User: The target is a bacterial glutathione S-transferase N-terminal domain-containing protein.

Target sequence: MKKLLLLSLFACSLFAAEPQRLKLFIKDGCPYCHKVLREMKHSMPTTDIGKNPADRDELEKTGGKAQVPCLFIDGKPLYESDAIIEWLNTHEY

Starting minibinder: PGVDYDDMDDYTDEDAIEFFEEFYYDSLENGGDKEDLRYFFNYFAERFPGNEELKEKFKPMLA

Co-folded model of the target and the binder:
């Protein structure tokens, strides 16, 4: 006679994956910015630092330099057009 | 590669040539789009309209 009562507490920590917060920093007339934009398959929040001084300040202060293109991924900077393009090619957005 | 916004505003004619040349060869090495090269050649030629060396150097390559 064996009574096995196994109540497994199934801790369902299944959060729906939040989309990453994306913000692309560019400037009109920037060749490497144009390269990133042409490789994009979908739109994302994008700002021109030549037209938006507050966004230029955010890029410099949080990113560390006023270099474009720069992709903020959850507030963390990804500089360099080649790295950004690789990220765009390997992630859903 | 990228462009520091402050540096670009201060480009001389020589700076523009060096920057475009770096962009040109980087694009060739990475299978670059010739349409992009023509676009930015035209952009730099318009931004630096007295820069005859830029035009002489790259216009034949992008014809």
């Amino acid at each position: 006679m064996k009574k096995l009562l196994l109540l497994s507490l199934f801790a369902c920590s299944l959060f729906a994956a939040e989309p990453q917060r994306l913000k692309l920093f560019i400037k009109d007339g920037c060749p490497y910015c144009h390269k990133v934009l042409r490789e994009m398959k979908h739109s994302m929040p994008t700002t021109d630092i030549g037209k938006n001084p507050a966004d230029r300040d955010e890029l410099e202060k949080t990113g560390g330099k006023a270099q474009v293109p720069c992709l903020f991924i959850d507030g963390k900077p990804l500089y360099e057009s080649d790295a950004i393009i690789e990220w765009l090619n390997t992630h859903e957005y | 590669p990228g462009v520091d916004y402050d540096d670009m505003d201060d480009y001389t004619d020589e700076d523009a040539i060096e920057f475009f040349e770096e962009f040109y060869y980087d694009s060739l090495e990475n299978g670059g789009d010739k349409e992009d090269l023509r676009y930015f050649f035209n952009y730099f030629a318009e931004r630096f309209p007295g820069n005859e060396e830029l035009k002489e150097k790259f216009k034949p390559m992008l014809a």

The structures and binding effects discussed here, however plausible, are computed rather than measured. What does the binder change D9I do?

Reply: It is expected to reduce affinity, so the starting design remains the template. A charged loop residue becomes hydrophobic, but neither version is placed reliably on the target, so contacts cannot say why.

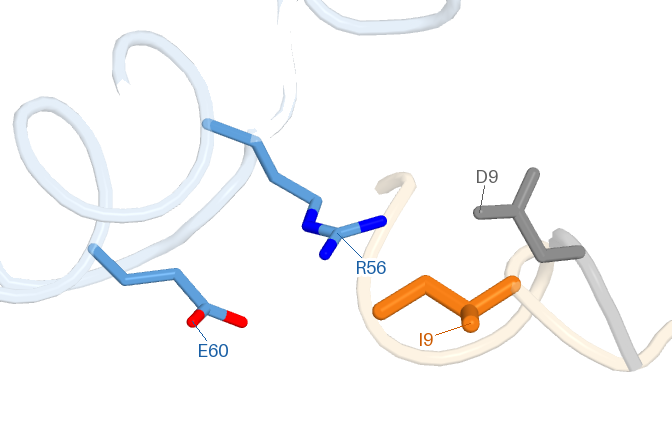
D9I near target R56 and E60, with the old binder overlaid on the new pose (old side chain gray, new orange, target residues blue). Here and below, any dashes link polar atoms that lie close in one sampled model; the text follows the consensus of the predictions, so the two can differ.

User: What about P1M+D6E+F23M?

Reply: Lower affinity is expected here too. Flexible methionines replace the terminal proline and an aromatic ring in helix 1, while a loop acid lengthens. The binding mode is uncertain before and after.

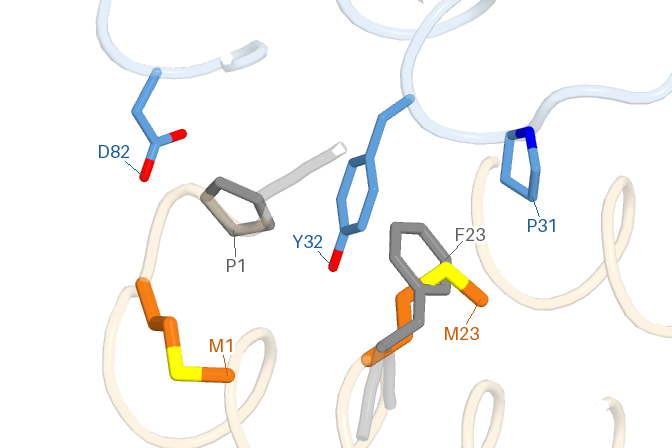
P1M and F23M with target P31, Y32 and D82, the old binder overlaid on the new pose.

User: And V3I+D26P+Y39Q?

Reply: This design is expected to reduce affinity. A loop valine grows, helix 2 loses a ring, and proline may disrupt helix 1, though there is no dependable complex to support an explanation.

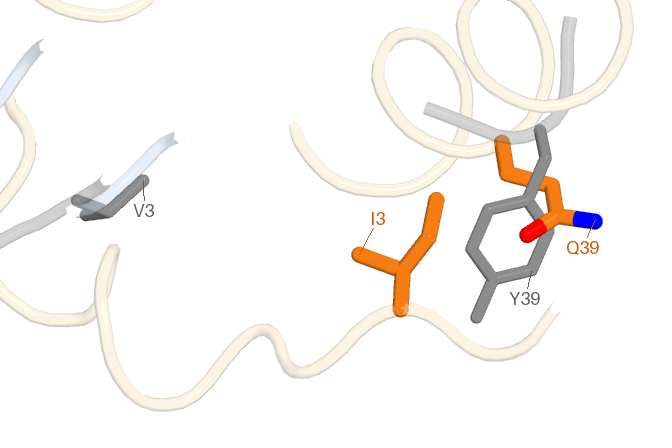
V3I and Y39Q, with the old binder superimposed on the new pose.

User: How does F23D+Y39F fare?

Reply: Predicted affinity falls. Helix 1 trades a ring for a charge and helix 2 loses a hydroxyl, with no trustworthy contacts in either version.

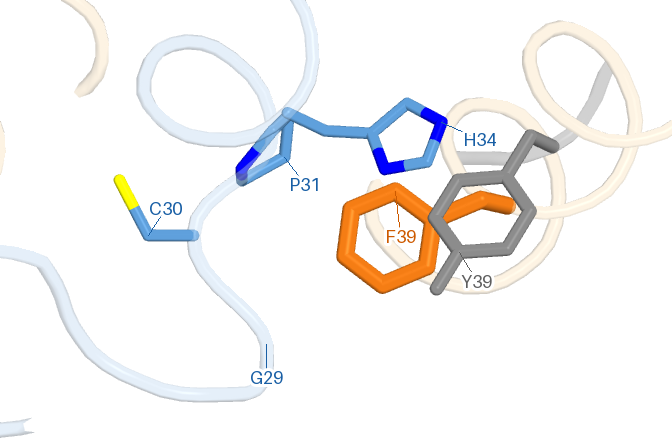
Y39F beside target G29, C30, P31 and H34.

User: What happens with E35Q+D36N?

Reply: The pair is expected to reduce affinity, and the template stays. Neighboring acids in helix 2 become neutral amides, but how either design meets the target is unresolved.

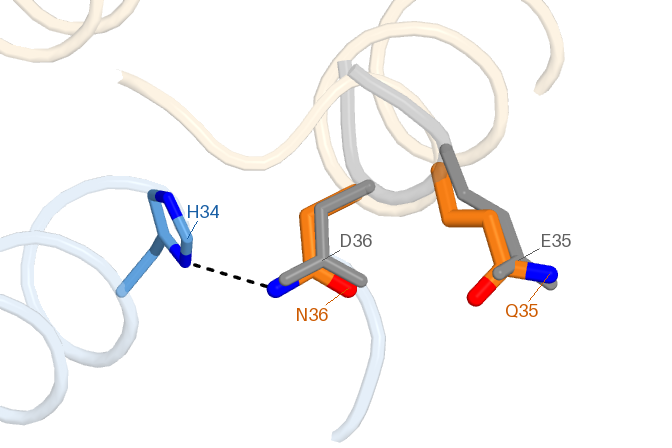
E35Q and D36N near target H34, the old binder overlaid on the new pose.

User: What does D33H do?

Reply: It is expected to enhance affinity greatly, and this design becomes the template. The binder now takes a well-defined position, with its loop residue H33 against target R38. A histidine ring can stack on arginine's flat guanidinium group, which may explain the gain. Simple charge pairing would have favored aspartate.

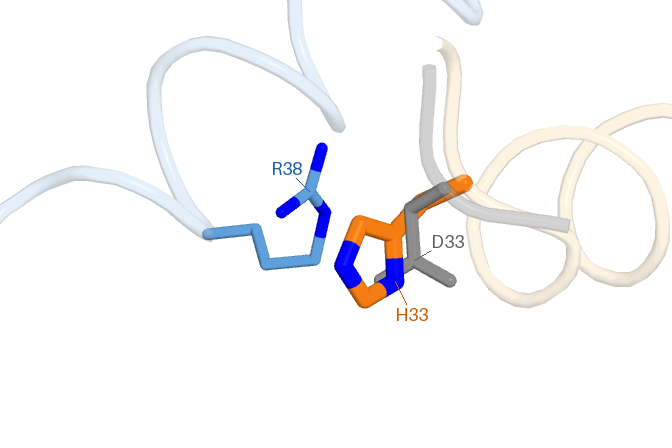
D33H beside target R38.

User: How about V3L+D26F+E35Q?

Reply: A large reduction in affinity is expected. In the template, binder V3 rests on target C30 and shares a backbone hydrogen bond with target V68. Binder D26 grazes target Y32, and binder E35 lies against target R38. The new design loses that defined placement. Leucine or phenylalanine may fit poorly, but the changes cannot be separated.

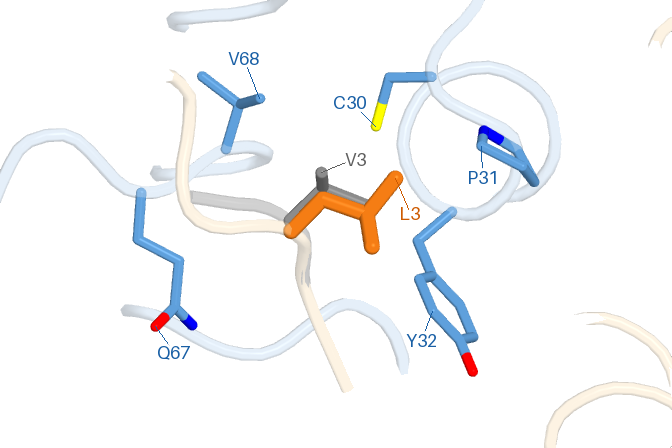
V3L among target C30, P31, Y32, Q67 and V68.

User: And G2A+F19M+F23E?

Reply: These changes are expected to reduce affinity sharply. Binder F19 and F23, in helix 1, cover target P31 and Y32, while binder G2 skims target Y32, Q67, V68, P69 and E80. No reliable arrangement survives. Proline and tyrosine make good partners for aromatic rings, so losing those rings could be costly, as could a methyl group where glycine sat.

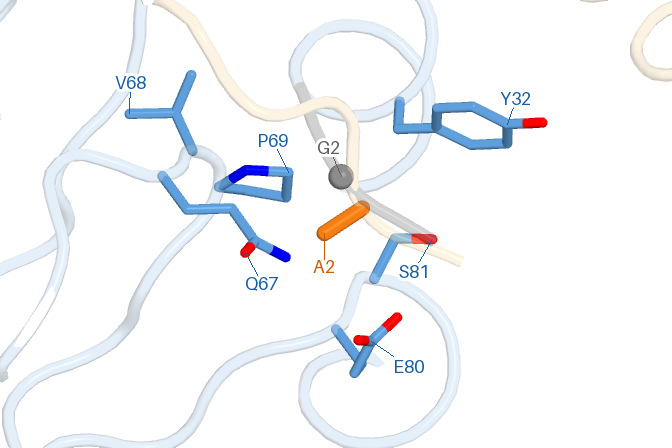
G2A near target Y32, Q67, V68, P69, E80 and S81.

User: What does E35A do alone?

Reply: Affinity is expected to stay about the same, so the change is not kept. Binder E35, in helix 2, leans on target R38, whereas alanine only brushes target H34 and R38. This acid appears dispensable despite its positive neighbor.

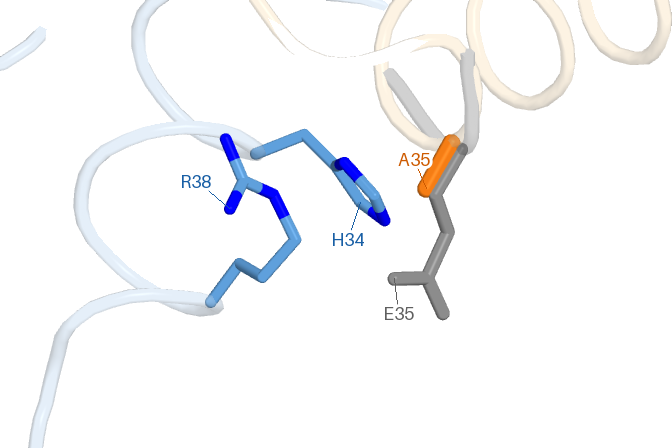
E35A with target H34 and R38.

User: What about P1A+D4S+F23M?

Reply: Predicted affinity drops steeply. Binder P1 sits against target Y32 and hydrogen-bonds through its backbone to target S81. Binder D4 lightly meets target A66 and Q67, and binder F23 covers target P31 and Y32. Afterward the placement is uncertain. Every design replacing F23 so far fares worse, which hints that the ring matters, though none changes it alone.

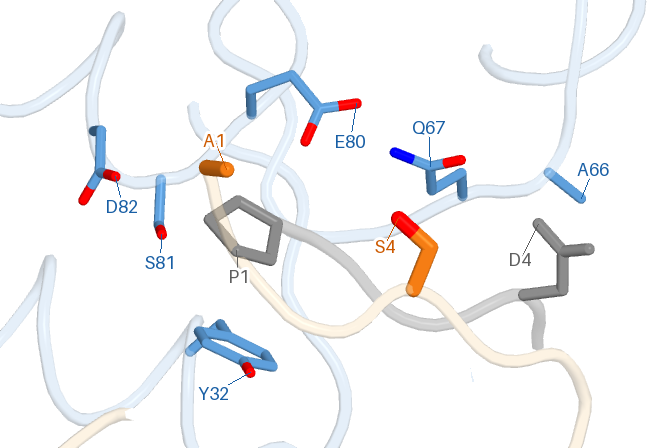
P1A and D4S overlaid on the earlier pose, near target Y32, A66, Q67 and S81.

User: How does D36N+Y39K+Y43L do?

Reply: It is expected to reduce affinity greatly. All of these helix 2 positions face the target. Binder D36 forms a salt bridge with target R38, hydrogen-bonds to target H34 and touches target K35. Binder Y39 hydrogen-bonds to target D28 and the G29 backbone, and binder Y43 lies over those same residues. Removing the charge and the rings together plausibly dismantles this face, and no clear binding mode remains.

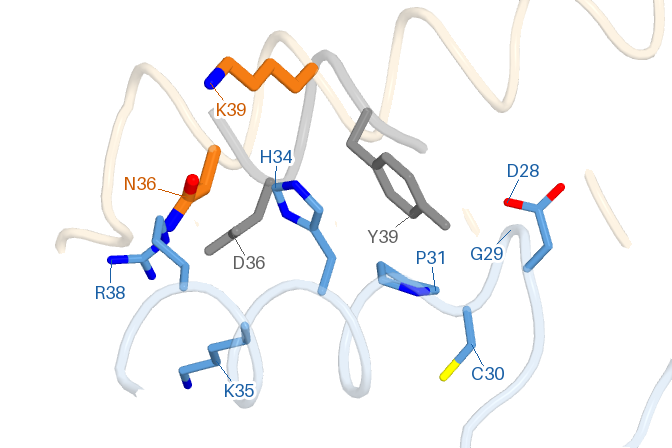
D36N and Y39K overlaid on the earlier pose, with target D28, G29, H34, K35 and R38.

User: And P1G+N30K?

Reply: Expected affinity is essentially unchanged, and the template stays. Binder G1 gives up proline's contact with target Y32, keeps the backbone bonds to target S81 and adds a bond to target E80, perhaps an even trade. In helix 1, N30 has no lasting target contact, and K30 only grazes target D82.

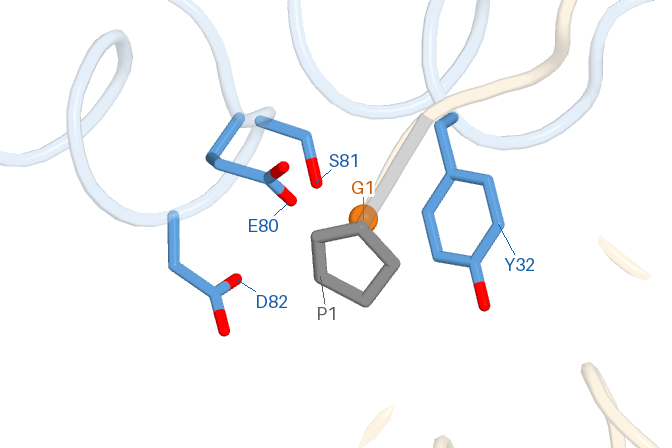
P1G beside target Y32, E80, S81 and D82.

User: What comes of D4E+F40L?

Reply: This pair is expected to enhance affinity greatly and is carried forward. Binder E4 remains a glancing loop contact, now reaching target K65 as well as A66 and Q67. In helix 2, L40 rests on target P31 as F40 did. Elsewhere, binder V3 gains packing against target Y32, while binder Y5, M8 and F19 lose theirs against target G50, C30 and Y32, respectively. These shifts do not readily explain so large a gain, and neither change is isolated.

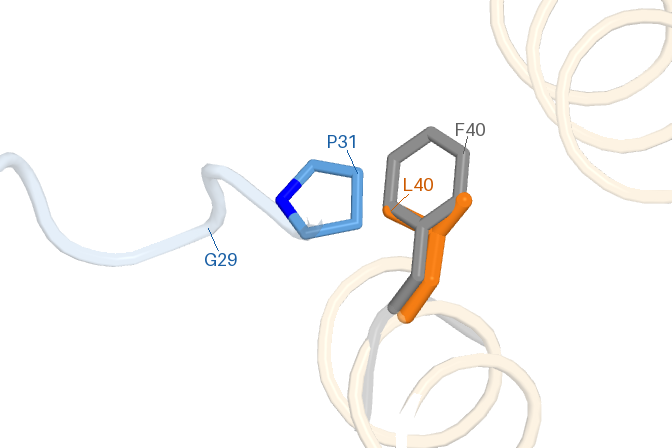
F40L near target G29 and P31.

User: What about P1G+D26E+E35A?

Reply: Enhanced affinity is expected, making this the new template. Where binder D26 hardly reached target Y32 from helix 1, the longer E26 lies against it and forms a hydrogen bond. Binder G1 again exchanges packing on target Y32 for a backbone bond to target E80, and binder A35 loosens the contact with target R38. Glutamate's reach is a plausible reason, since the other changes appeared in neutral designs earlier, but D26E is not tested alone.

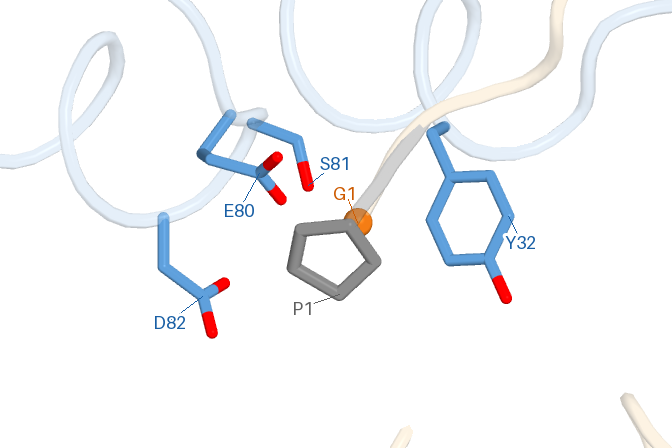
P1G with target Y32, E80, S81 and D82.

User: How does F19P+H33F+Y43L fare?

Reply: It is expected to reduce affinity severely. In the template, binder F19 meets target P31, binder H33 meets target R38, and binder Y43 covers target D28 and G29. The new design has no settled position. Proline may distort helix 1, phenylalanine lacks histidine's polar atoms, and leucine lacks tyrosine's flat face. Any of these could contribute.

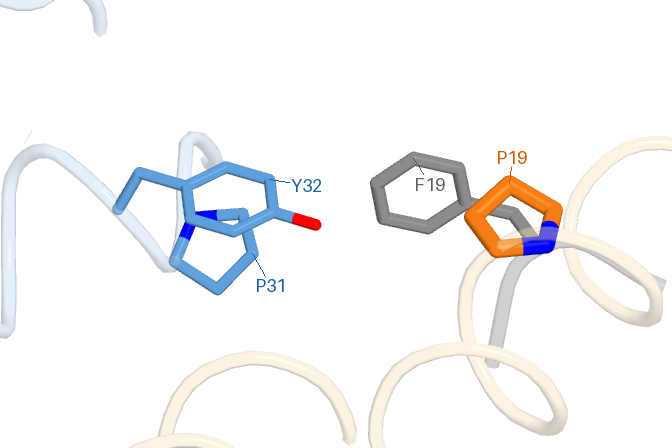
F19P overlaid on the earlier pose, beside target P31 and Y32.

User: And H33S+D36N+Y43M?

Reply: Much lower affinity is expected. Target R38 loses both the ring of binder H33 and the charge of binder D36, while target D28 and G29 lose the ring of binder Y43. The complex becomes uncertain. A weaker hold on that arginine is a reasonable guess, although Y43M could matter too.

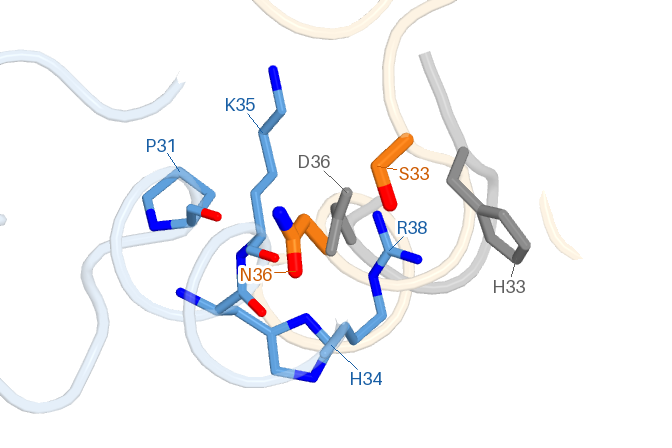
H33S and D36N overlaid on the earlier pose, with target P31, H34, K35 and R38.

User: What does N30K+K55R+F58M do?

Reply: It is expected to enhance affinity and becomes the template. Position 30 in helix 1 and positions 55 and 58 in helix 3 make no persistent target contact before or after. Binder Y5 gains a backbone hydrogen bond to target K27. The effect may be indirect, perhaps through the binder's own fold.

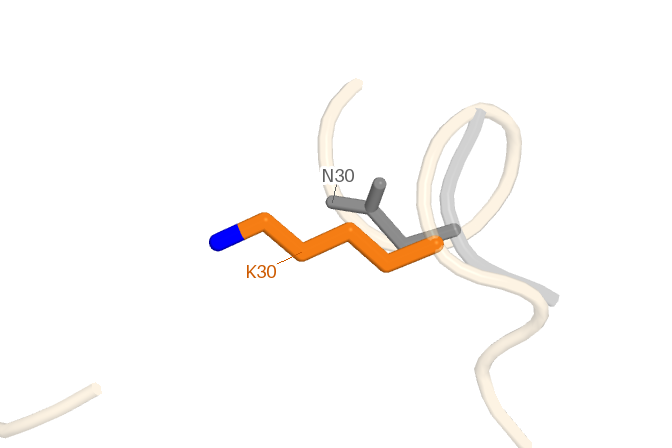
N30K on the binder.

User: What about A45V+R47K?

Reply: No appreciable change in affinity is expected, so the template stays. Neither helix 2 position steadily engages the target in either form. The backbone bond from binder Y5 to target K27 disappears, which suggests that it contributes little by itself.

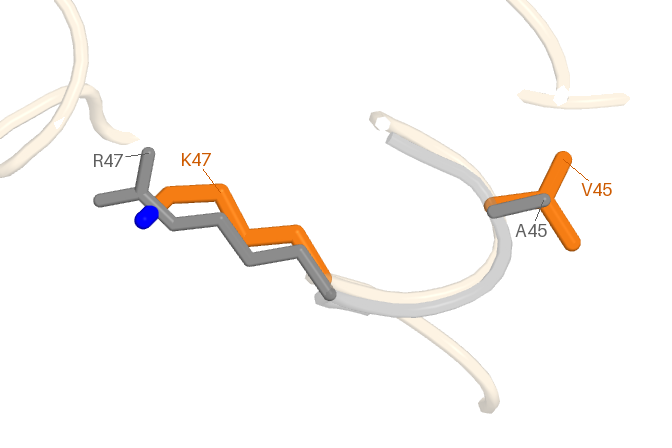
A45V and R47K on the binder.

User: Which design is best overall?

Reply: The current template, carrying P1G+D4E+D26E+N30K+D33H+E35A+F40L+K55R+F58M. Together these changes are expected to enhance affinity greatly over the start, and the interface is confidently modelled.

Final sequence: GGVEYDDMDDYTDEDAIEFFEEFYYESLEKGGHKADLRYLFNYFAERFPGNEELREKMKPMLA

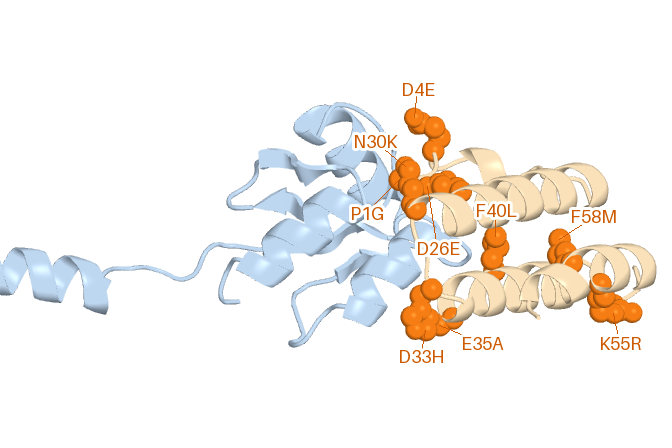
The final complex, with the target pale blue, the binder pale orange and side chains differing from the start as orange spheres.

User: What does this target want from a binder?

Reply: The predictions favor histidine at binder position 33 against target R38, the only gain traced to a single change, with binder D36 supplying a salt bridge. They favor covering target P31 with binder F19, F23 and L40, and meeting target Y32 with binder F23 and E26, an acid long enough to hydrogen-bond. Binder tyrosines 39 and 43 suit target D28 and G29.

In the binder's N-terminal loop, G1, V3 and Y5 make backbone bonds with target S81, V68 and A66, respectively. The valine also packs against target C30 and Y32, and the tyrosine against target I49 and R56, while binder D9 pairs with target K27.

The predictions disfavor designs that strip the rings at binder positions 19, 23, 39 or 43, neutralize D36, put proline in helix 1 or enlarge G2 or V3, although that evidence comes from combined changes. Binder position 35 tolerates alanine, and position 40 needs no ring.